# An antibody interface with a DUF3247 family protein

The target, a DUF3247 family protein, has the sequence: MPKYAPHVYTEQAQIATLEHWVKLLDGQERVRIELDDGSMIAGTVAVRPTIQTYRDEQEREGSNGQLRIDHLDASQEPQWIWMDRIVAVHPMPLGAPQVMP

The starting antibody Fv is: VH: QVQLVQSGAEVKKPGASVKVSCKASGYTFPLYQIHWVRQAPGQGLEWMGYISFLFGRTSYHQNFKDRVTMTRDTSISTAYMELSRLRSDDTAVYYCARAGKTDDPYIRLSIWGQGTTVTVSS VL: DIVMSQSPSSLSASVGDRVTITCKSSQSLLNSDLGLNYLAWYQQKPGKSPKLLIYWASYRASGVPDRFSGSGSGTDFTLTISSLQPEDFATYYCQQWYKGITFGQGTKLEIK

Antibody residues are labelled HC (heavy chain) or LC (light chain), and numbering is sequential along each chain. All structures and binding effects come from computer modelling rather than measurement.

The site combines a helix, an acidic loop and neighbouring strands. HC L54 and F55, in CDR-H2, lie against helical target residues Q14 and T17. HC Q33, Y50 and R57 gather around target D36 in the loop, CDR-H3 reaches target R32, E34 and H90, and the light chain covers target M40. Each candidate derives from the best design so far, called the parent sequence.

## CDR-H2 and the first loop of each chain

By the model's reckoning, the candidate with HC F55Y and R57L is a far weaker binder than the parent sequence. HC F55 originally nestles among target Y9, Q14, T17, L18 and D84, while HC R57 forms salt bridges with target D36 and D84. The candidate cannot be placed reliably, but leucine has no charge to offer those aspartates.

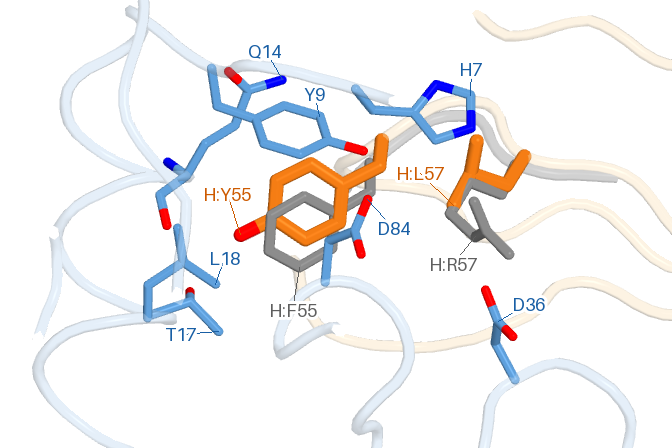
HC F55Y and R57L overlaid on the parent pose near target L18, D36 and D84, with old side chains gray, new ones orange and target residues blue. Throughout, dashed lines are the polar contacts of just the one model drawn; the description keeps to bonds found in a majority of the models.

With HC L54F and K101P, predicted binding comes out far stronger, and both substitutions enter the parent sequence. HC F54 keeps leucine's contacts with target A13, Q14 and T17, while HC position 101 makes no steady contact before or after. The pose shifts: HC Y50 gains a hydrogen bond to target D36, and HC Q33 loses one to that residue's backbone. The ring may cover the helix better, or proline may stiffen CDR-H3; their effects cannot be separated.

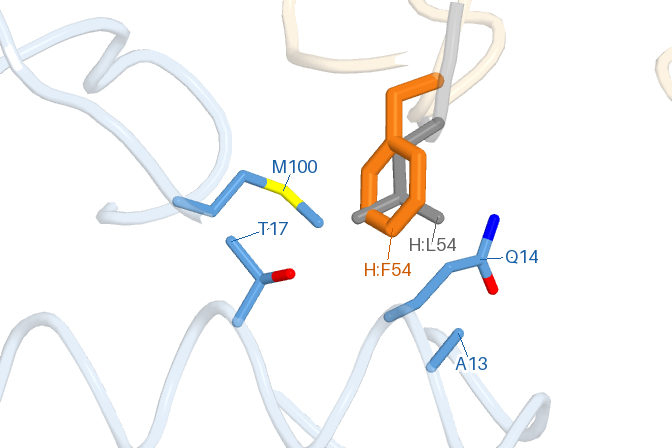
HC L54F beside target A13, Q14 and T17.

Relative to this new parent, HC L31N with LC D33F is expected to bind far worse. HC L31 rests on target W21 and V87, and LC D33 hydrogen-bonds to target H71 and the backbone of A42 and D73. No dependable pose emerges, but making a hydrophobic contact polar and a polar contact hydrophobic plausibly harms both.

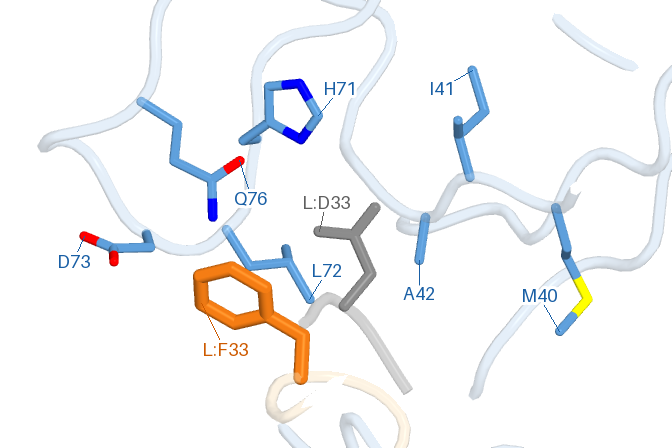
LC D33F beside target A42, H71 and D73.

The model rates HC F55Y with LC L34F a much weaker binder than the parent and leaves its position uncertain. Tyrosine adds a hydroxyl that may fit poorly near target L18, while phenylalanine may be too bulky where LC L34 meets target M40 and A42.

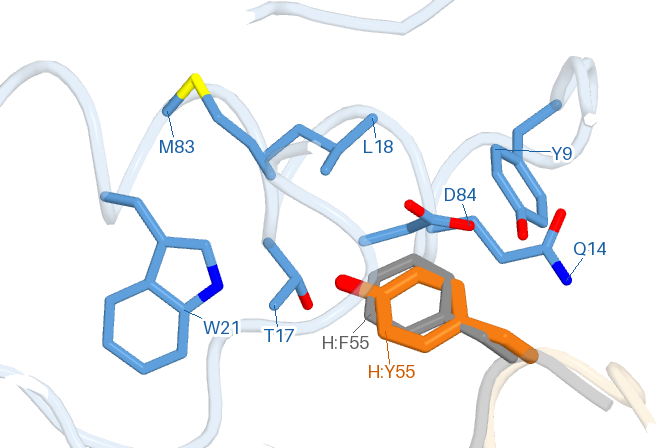
HC F55Y among target Y9, T17, L18 and D84.

With HC P30L and Y50R, computed binding falls far below the parent's. HC P30 has no lasting target contact, whereas HC Y50 hydrogen-bonds to target D36 and lies against D36 and D37. The new geometry is unresolved, but positive charge near these acids may be no replacement for the ring.

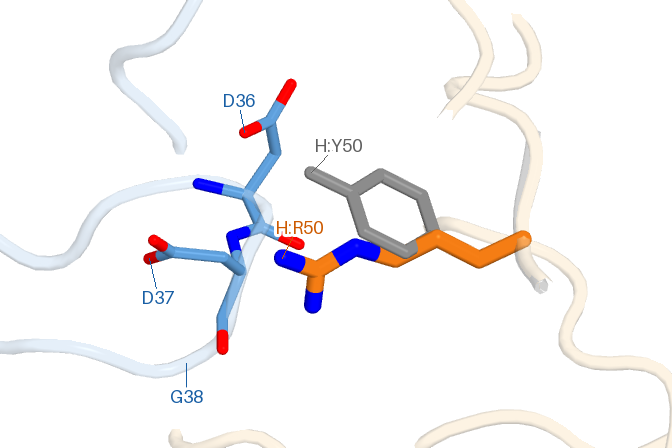
HC Y50R overlaid on the parent pose beside target D36, D37 and G38.

## CDR-H3 and the surrounding contacts

Compared with the parent, HC L31N with P105G is predicted to bind far worse. HC N31 only grazes target V87, giving up leucine's contact with target W21. HC P105 only brushes target E34 and M40, and glycine still brushes E34, so lost hydrophobic packing at HC 31 seems the likelier cause.

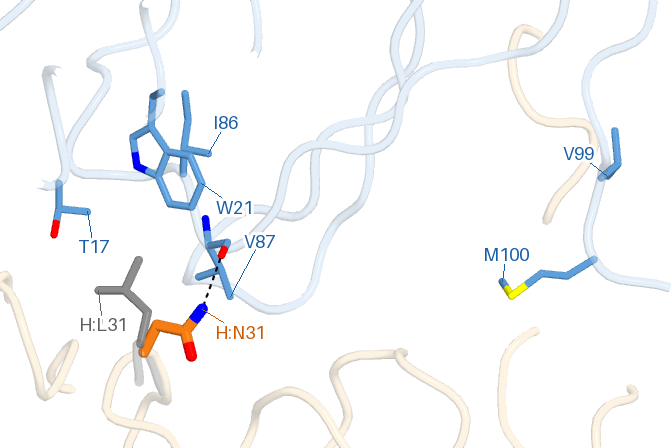
HC L31N near target T17, W21 and V87.

By the model's estimate, HC D104I with LC W97L is a far weaker binder than the parent. Isoleucine removes a salt bridge to target R32, along with a like-charge approach to target E34. Leucine lacks the indole NH that can donate tryptophan's hydrogen bond to the target G38 backbone, and it scarcely reaches G38 and S39. Either loss could matter.

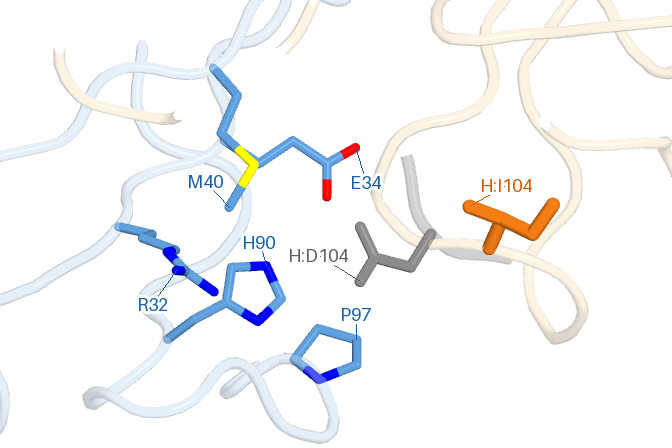
HC D104I near target R32, E34 and H90.

With HC F54M and Y106G, modelled binding comes out much weaker than for the parent. Methionine retains the contacts with target Q14 but not the ring's packing against A13 and T17. Glycine gives up tyrosine's contacts with target E34 and V87, and the pose shifts. Reduced packing at either site may explain the decline.

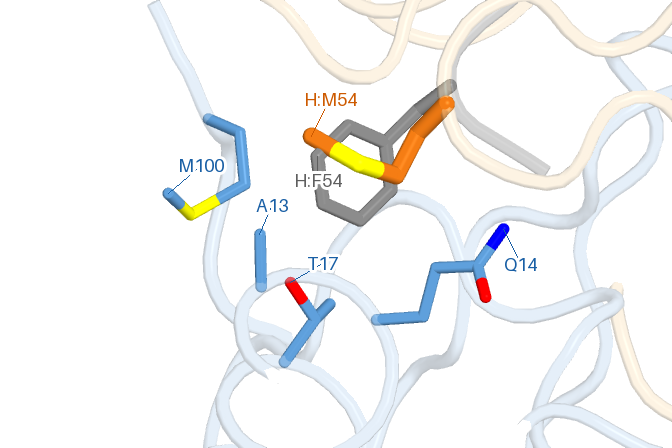
HC F54M beside target A13, Q14 and T17.

Relative to the parent, HC I107V with LC D33K is expected to bind far worse. Valine shortens a side chain resting on target G38, and lysine reverses the charge of the hydrogen-bonding partner of target H71. Lysine cannot accept hydrogen bonds as aspartate does, although without a trustworthy pose this explanation is tentative.

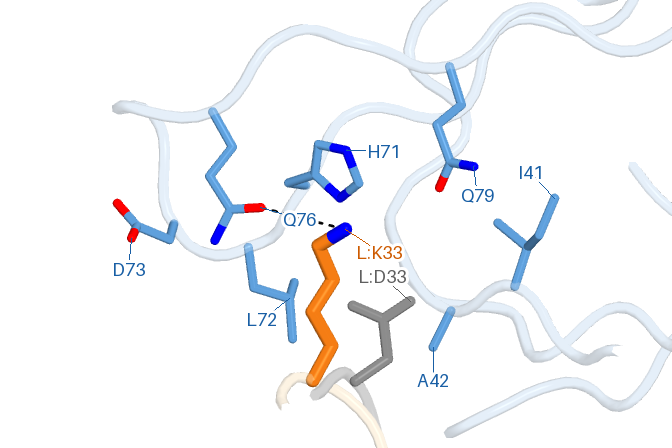
LC D33K beside target A42, H71 and D73.

## Around target D36

The model judges HC Y50I with R57Q a far weaker binder than the parent and finds no convincing placement. Isoleucine cannot supply tyrosine's hydrogen bond to target D36, nor glutamine arginine's salt bridge, so the aspartate is probably left short of partners.

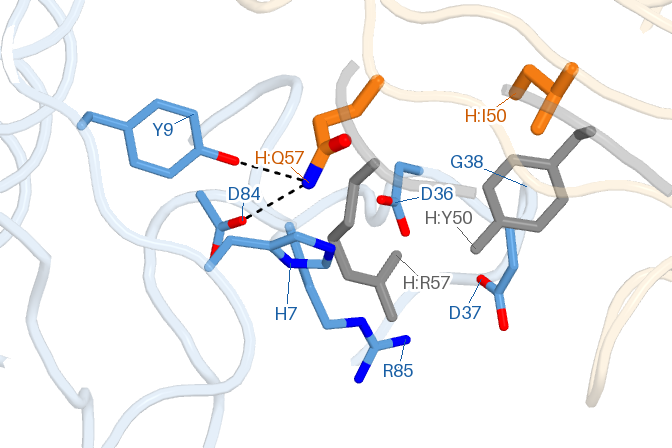
HC Y50I and R57Q near target D36, D37 and R85.

With HC Y50H and F55V, predicted binding is far weaker than for the parent. Both substitutions shrink aromatic residues, the first against target D36 and D37, the second against the patch around target L18. The smaller side chains may leave these surfaces uncovered, though their arrangement is uncertain.

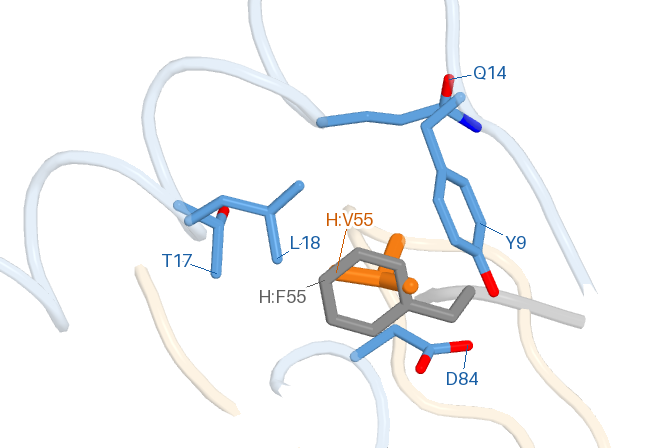
HC F55V among target Y9, Q14, T17 and L18.

Against the parent, HC F29W with Q33Y is computed to bind far worse. HC F29 has no stable target contact, while HC Q33 lies against target D36. No reliable structure results; tryptophan could distort CDR-H1, or tyrosine could crowd the aspartate.

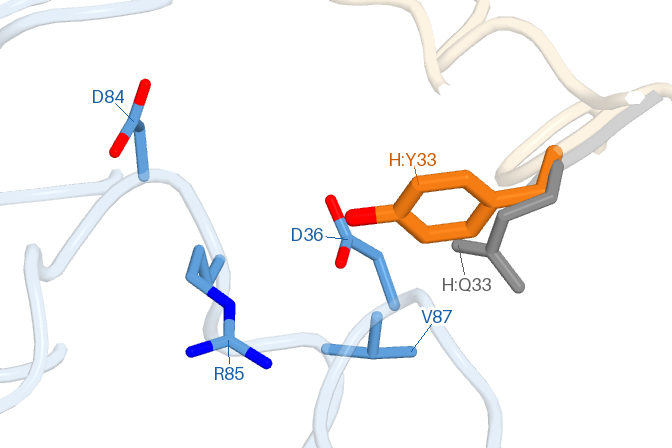
HC Q33Y overlaid on the parent pose near target D36, D84 and V87.

By the model's reckoning, HC Q33V with S52N is a stronger binder than the parent, and both substitutions are carried forward. Valine preserves the packing against target D36. Where serine hardly reaches that residue, HC N52 rests against it and hydrogen-bonds to both it and the target D84 backbone. HC R57 also regains its salt bridge to target D84. This richer polar network plausibly explains the gain, although neither substitution is tested alone.

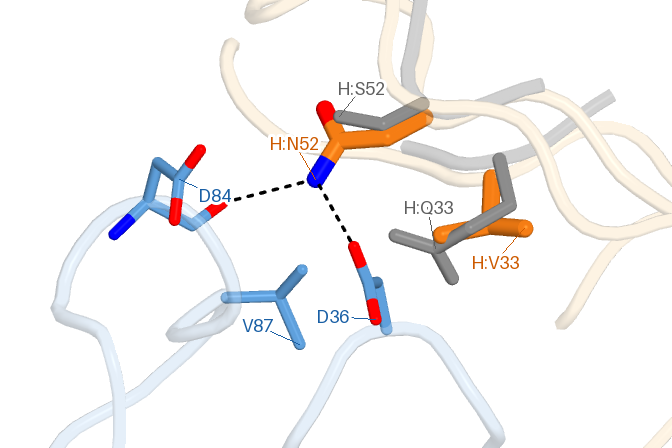
HC Q33V and S52N beside target D36, D84 and V87.

## The CDR-H3 edge and the CDR-H2 centre

With HC P105G and Y106G, predicted binding comes out about equal to that of the updated parent, which is retained. Proline's packing against target M40 and tyrosine's against E34, V87 and A88 largely disappear. However, the backbone hydrogen bond to target E34 passes from HC 106 to HC 105, and HC I107 gains contact with target D37, perhaps compensating.

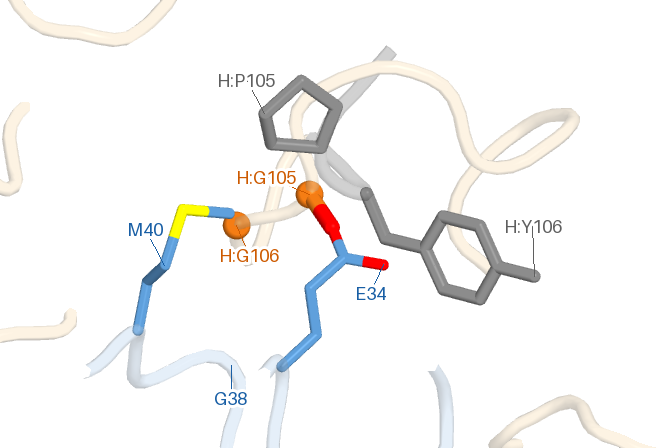
HC P105G and Y106G near target E34, G38 and M40, with the parent overlaid on the new pose.

Relative to the parent, HC F55K with LC D33N is expected to bind far worse. Lysine brings charge to the position facing target Y9 and L18, while asparagine neutralises the partner of target H71 and the L72 and D73 backbone. The pose is undetermined, but burying a lysine would probably be costly.

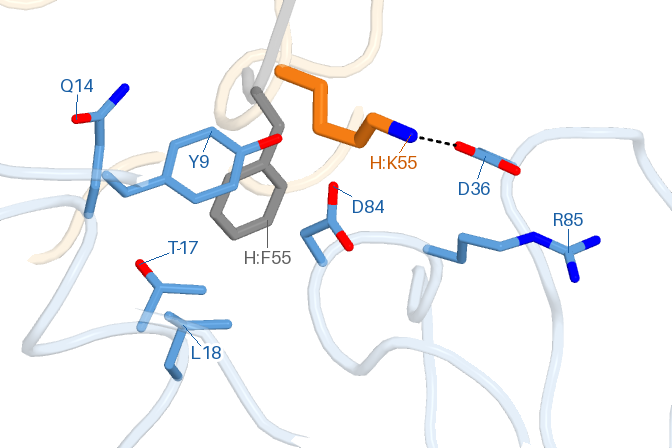
HC F55K among target Y9, L18 and D84.

The model makes HC N52D with R108Y a much weaker binder than the parent, with no settled orientation. HC R108 has no persistent contact in the parent, whereas HC N52 bonds to target D36 and the D84 backbone. Aspartate lacks the amide's hydrogen-bond donor and would probably repel both acids.

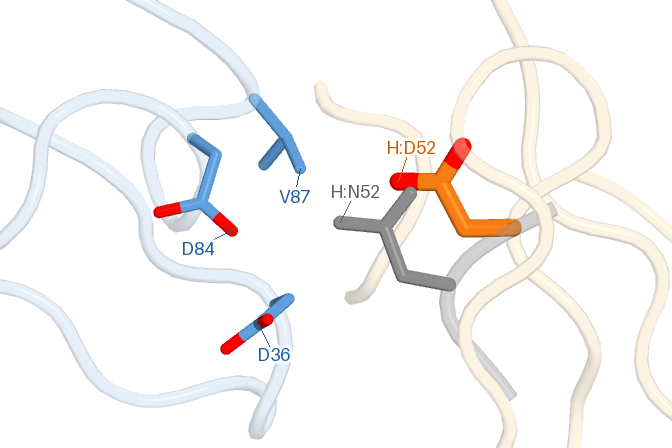
HC N52D beside target D36 and D84.

With HC D103E and P105G, computed binding roughly matches the parent's, and neither substitution is kept. HC 103 loses a marginal contact with target H90. Glycine gives up proline's packing against target M40, which LC W56 now touches. Neither original side chain appears essential.

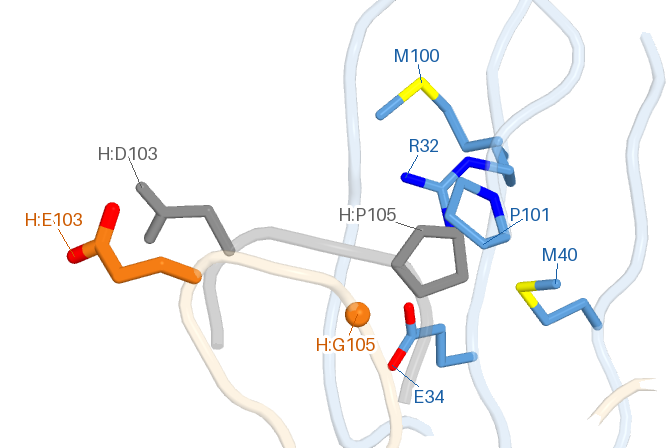
HC D103E and P105G near target R32, E34 and M40.

## The interface as a whole

The best design carries HC Q33V, S52N, L54F and K101P. It has a confidently modelled interface and is predicted to bind far better than the starting antibody.

Its sequence is: VH: QVQLVQSGAEVKKPGASVKVSCKASGYTFPLYVIHWVRQAPGQGLEWMGYINFFFGRTSYHQNFKDRVTMTRDTSISTAYMELSRLRSDDTAVYYCARAGPTDDPYIRLSIWGQGTTVTVSS VL: DIVMSQSPSSLSASVGDRVTITCKSSQSLLNSDLGLNYLAWYQQKPGKSPKLLIYWASYRASGVPDRFSGSGSGTDFTLTISSLQPEDFATYYCQQWYKGITFGQGTKLEIK

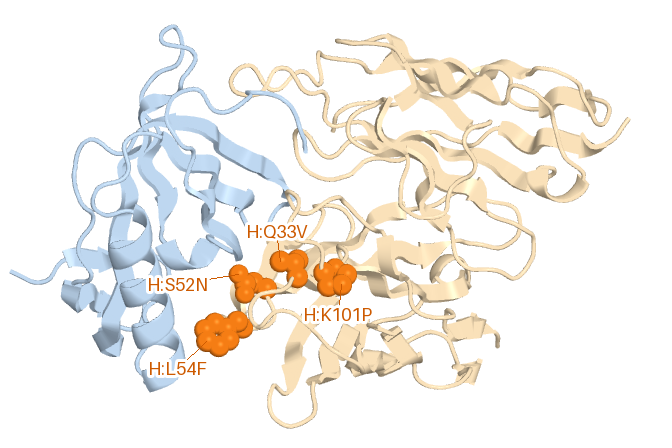
The final complex, with the target pale blue, the antibody pale orange and substituted side chains as orange spheres.

The predictions favor an interface centred on CDR-H2. Phenylalanines at HC 54 and 55, supported by hydrophobic HC L31, cover the target helix. Target D36 and D84 are best served by hydrogen-bond donors and positive charge, from HC Y50, N52 and R57, with compact HC V33 alongside. In the light chain, the favored residues are LC D33 for hydrogen bonding around target H71, LC L34 against target M40 and A42, and LC W97 at the target G38 backbone.

Because substitutions come in pairs, the preferences of single positions remain inferences. The predictions argue against an acid at HC 52, a polar residue at HC 31, a bulky ring at HC 33, and replacing HC Y50, F54, F55 or R57 or LC D33. They are more permissive at HC 103, 105 and 106, where side-chain contacts can be given up with little change in expected binding.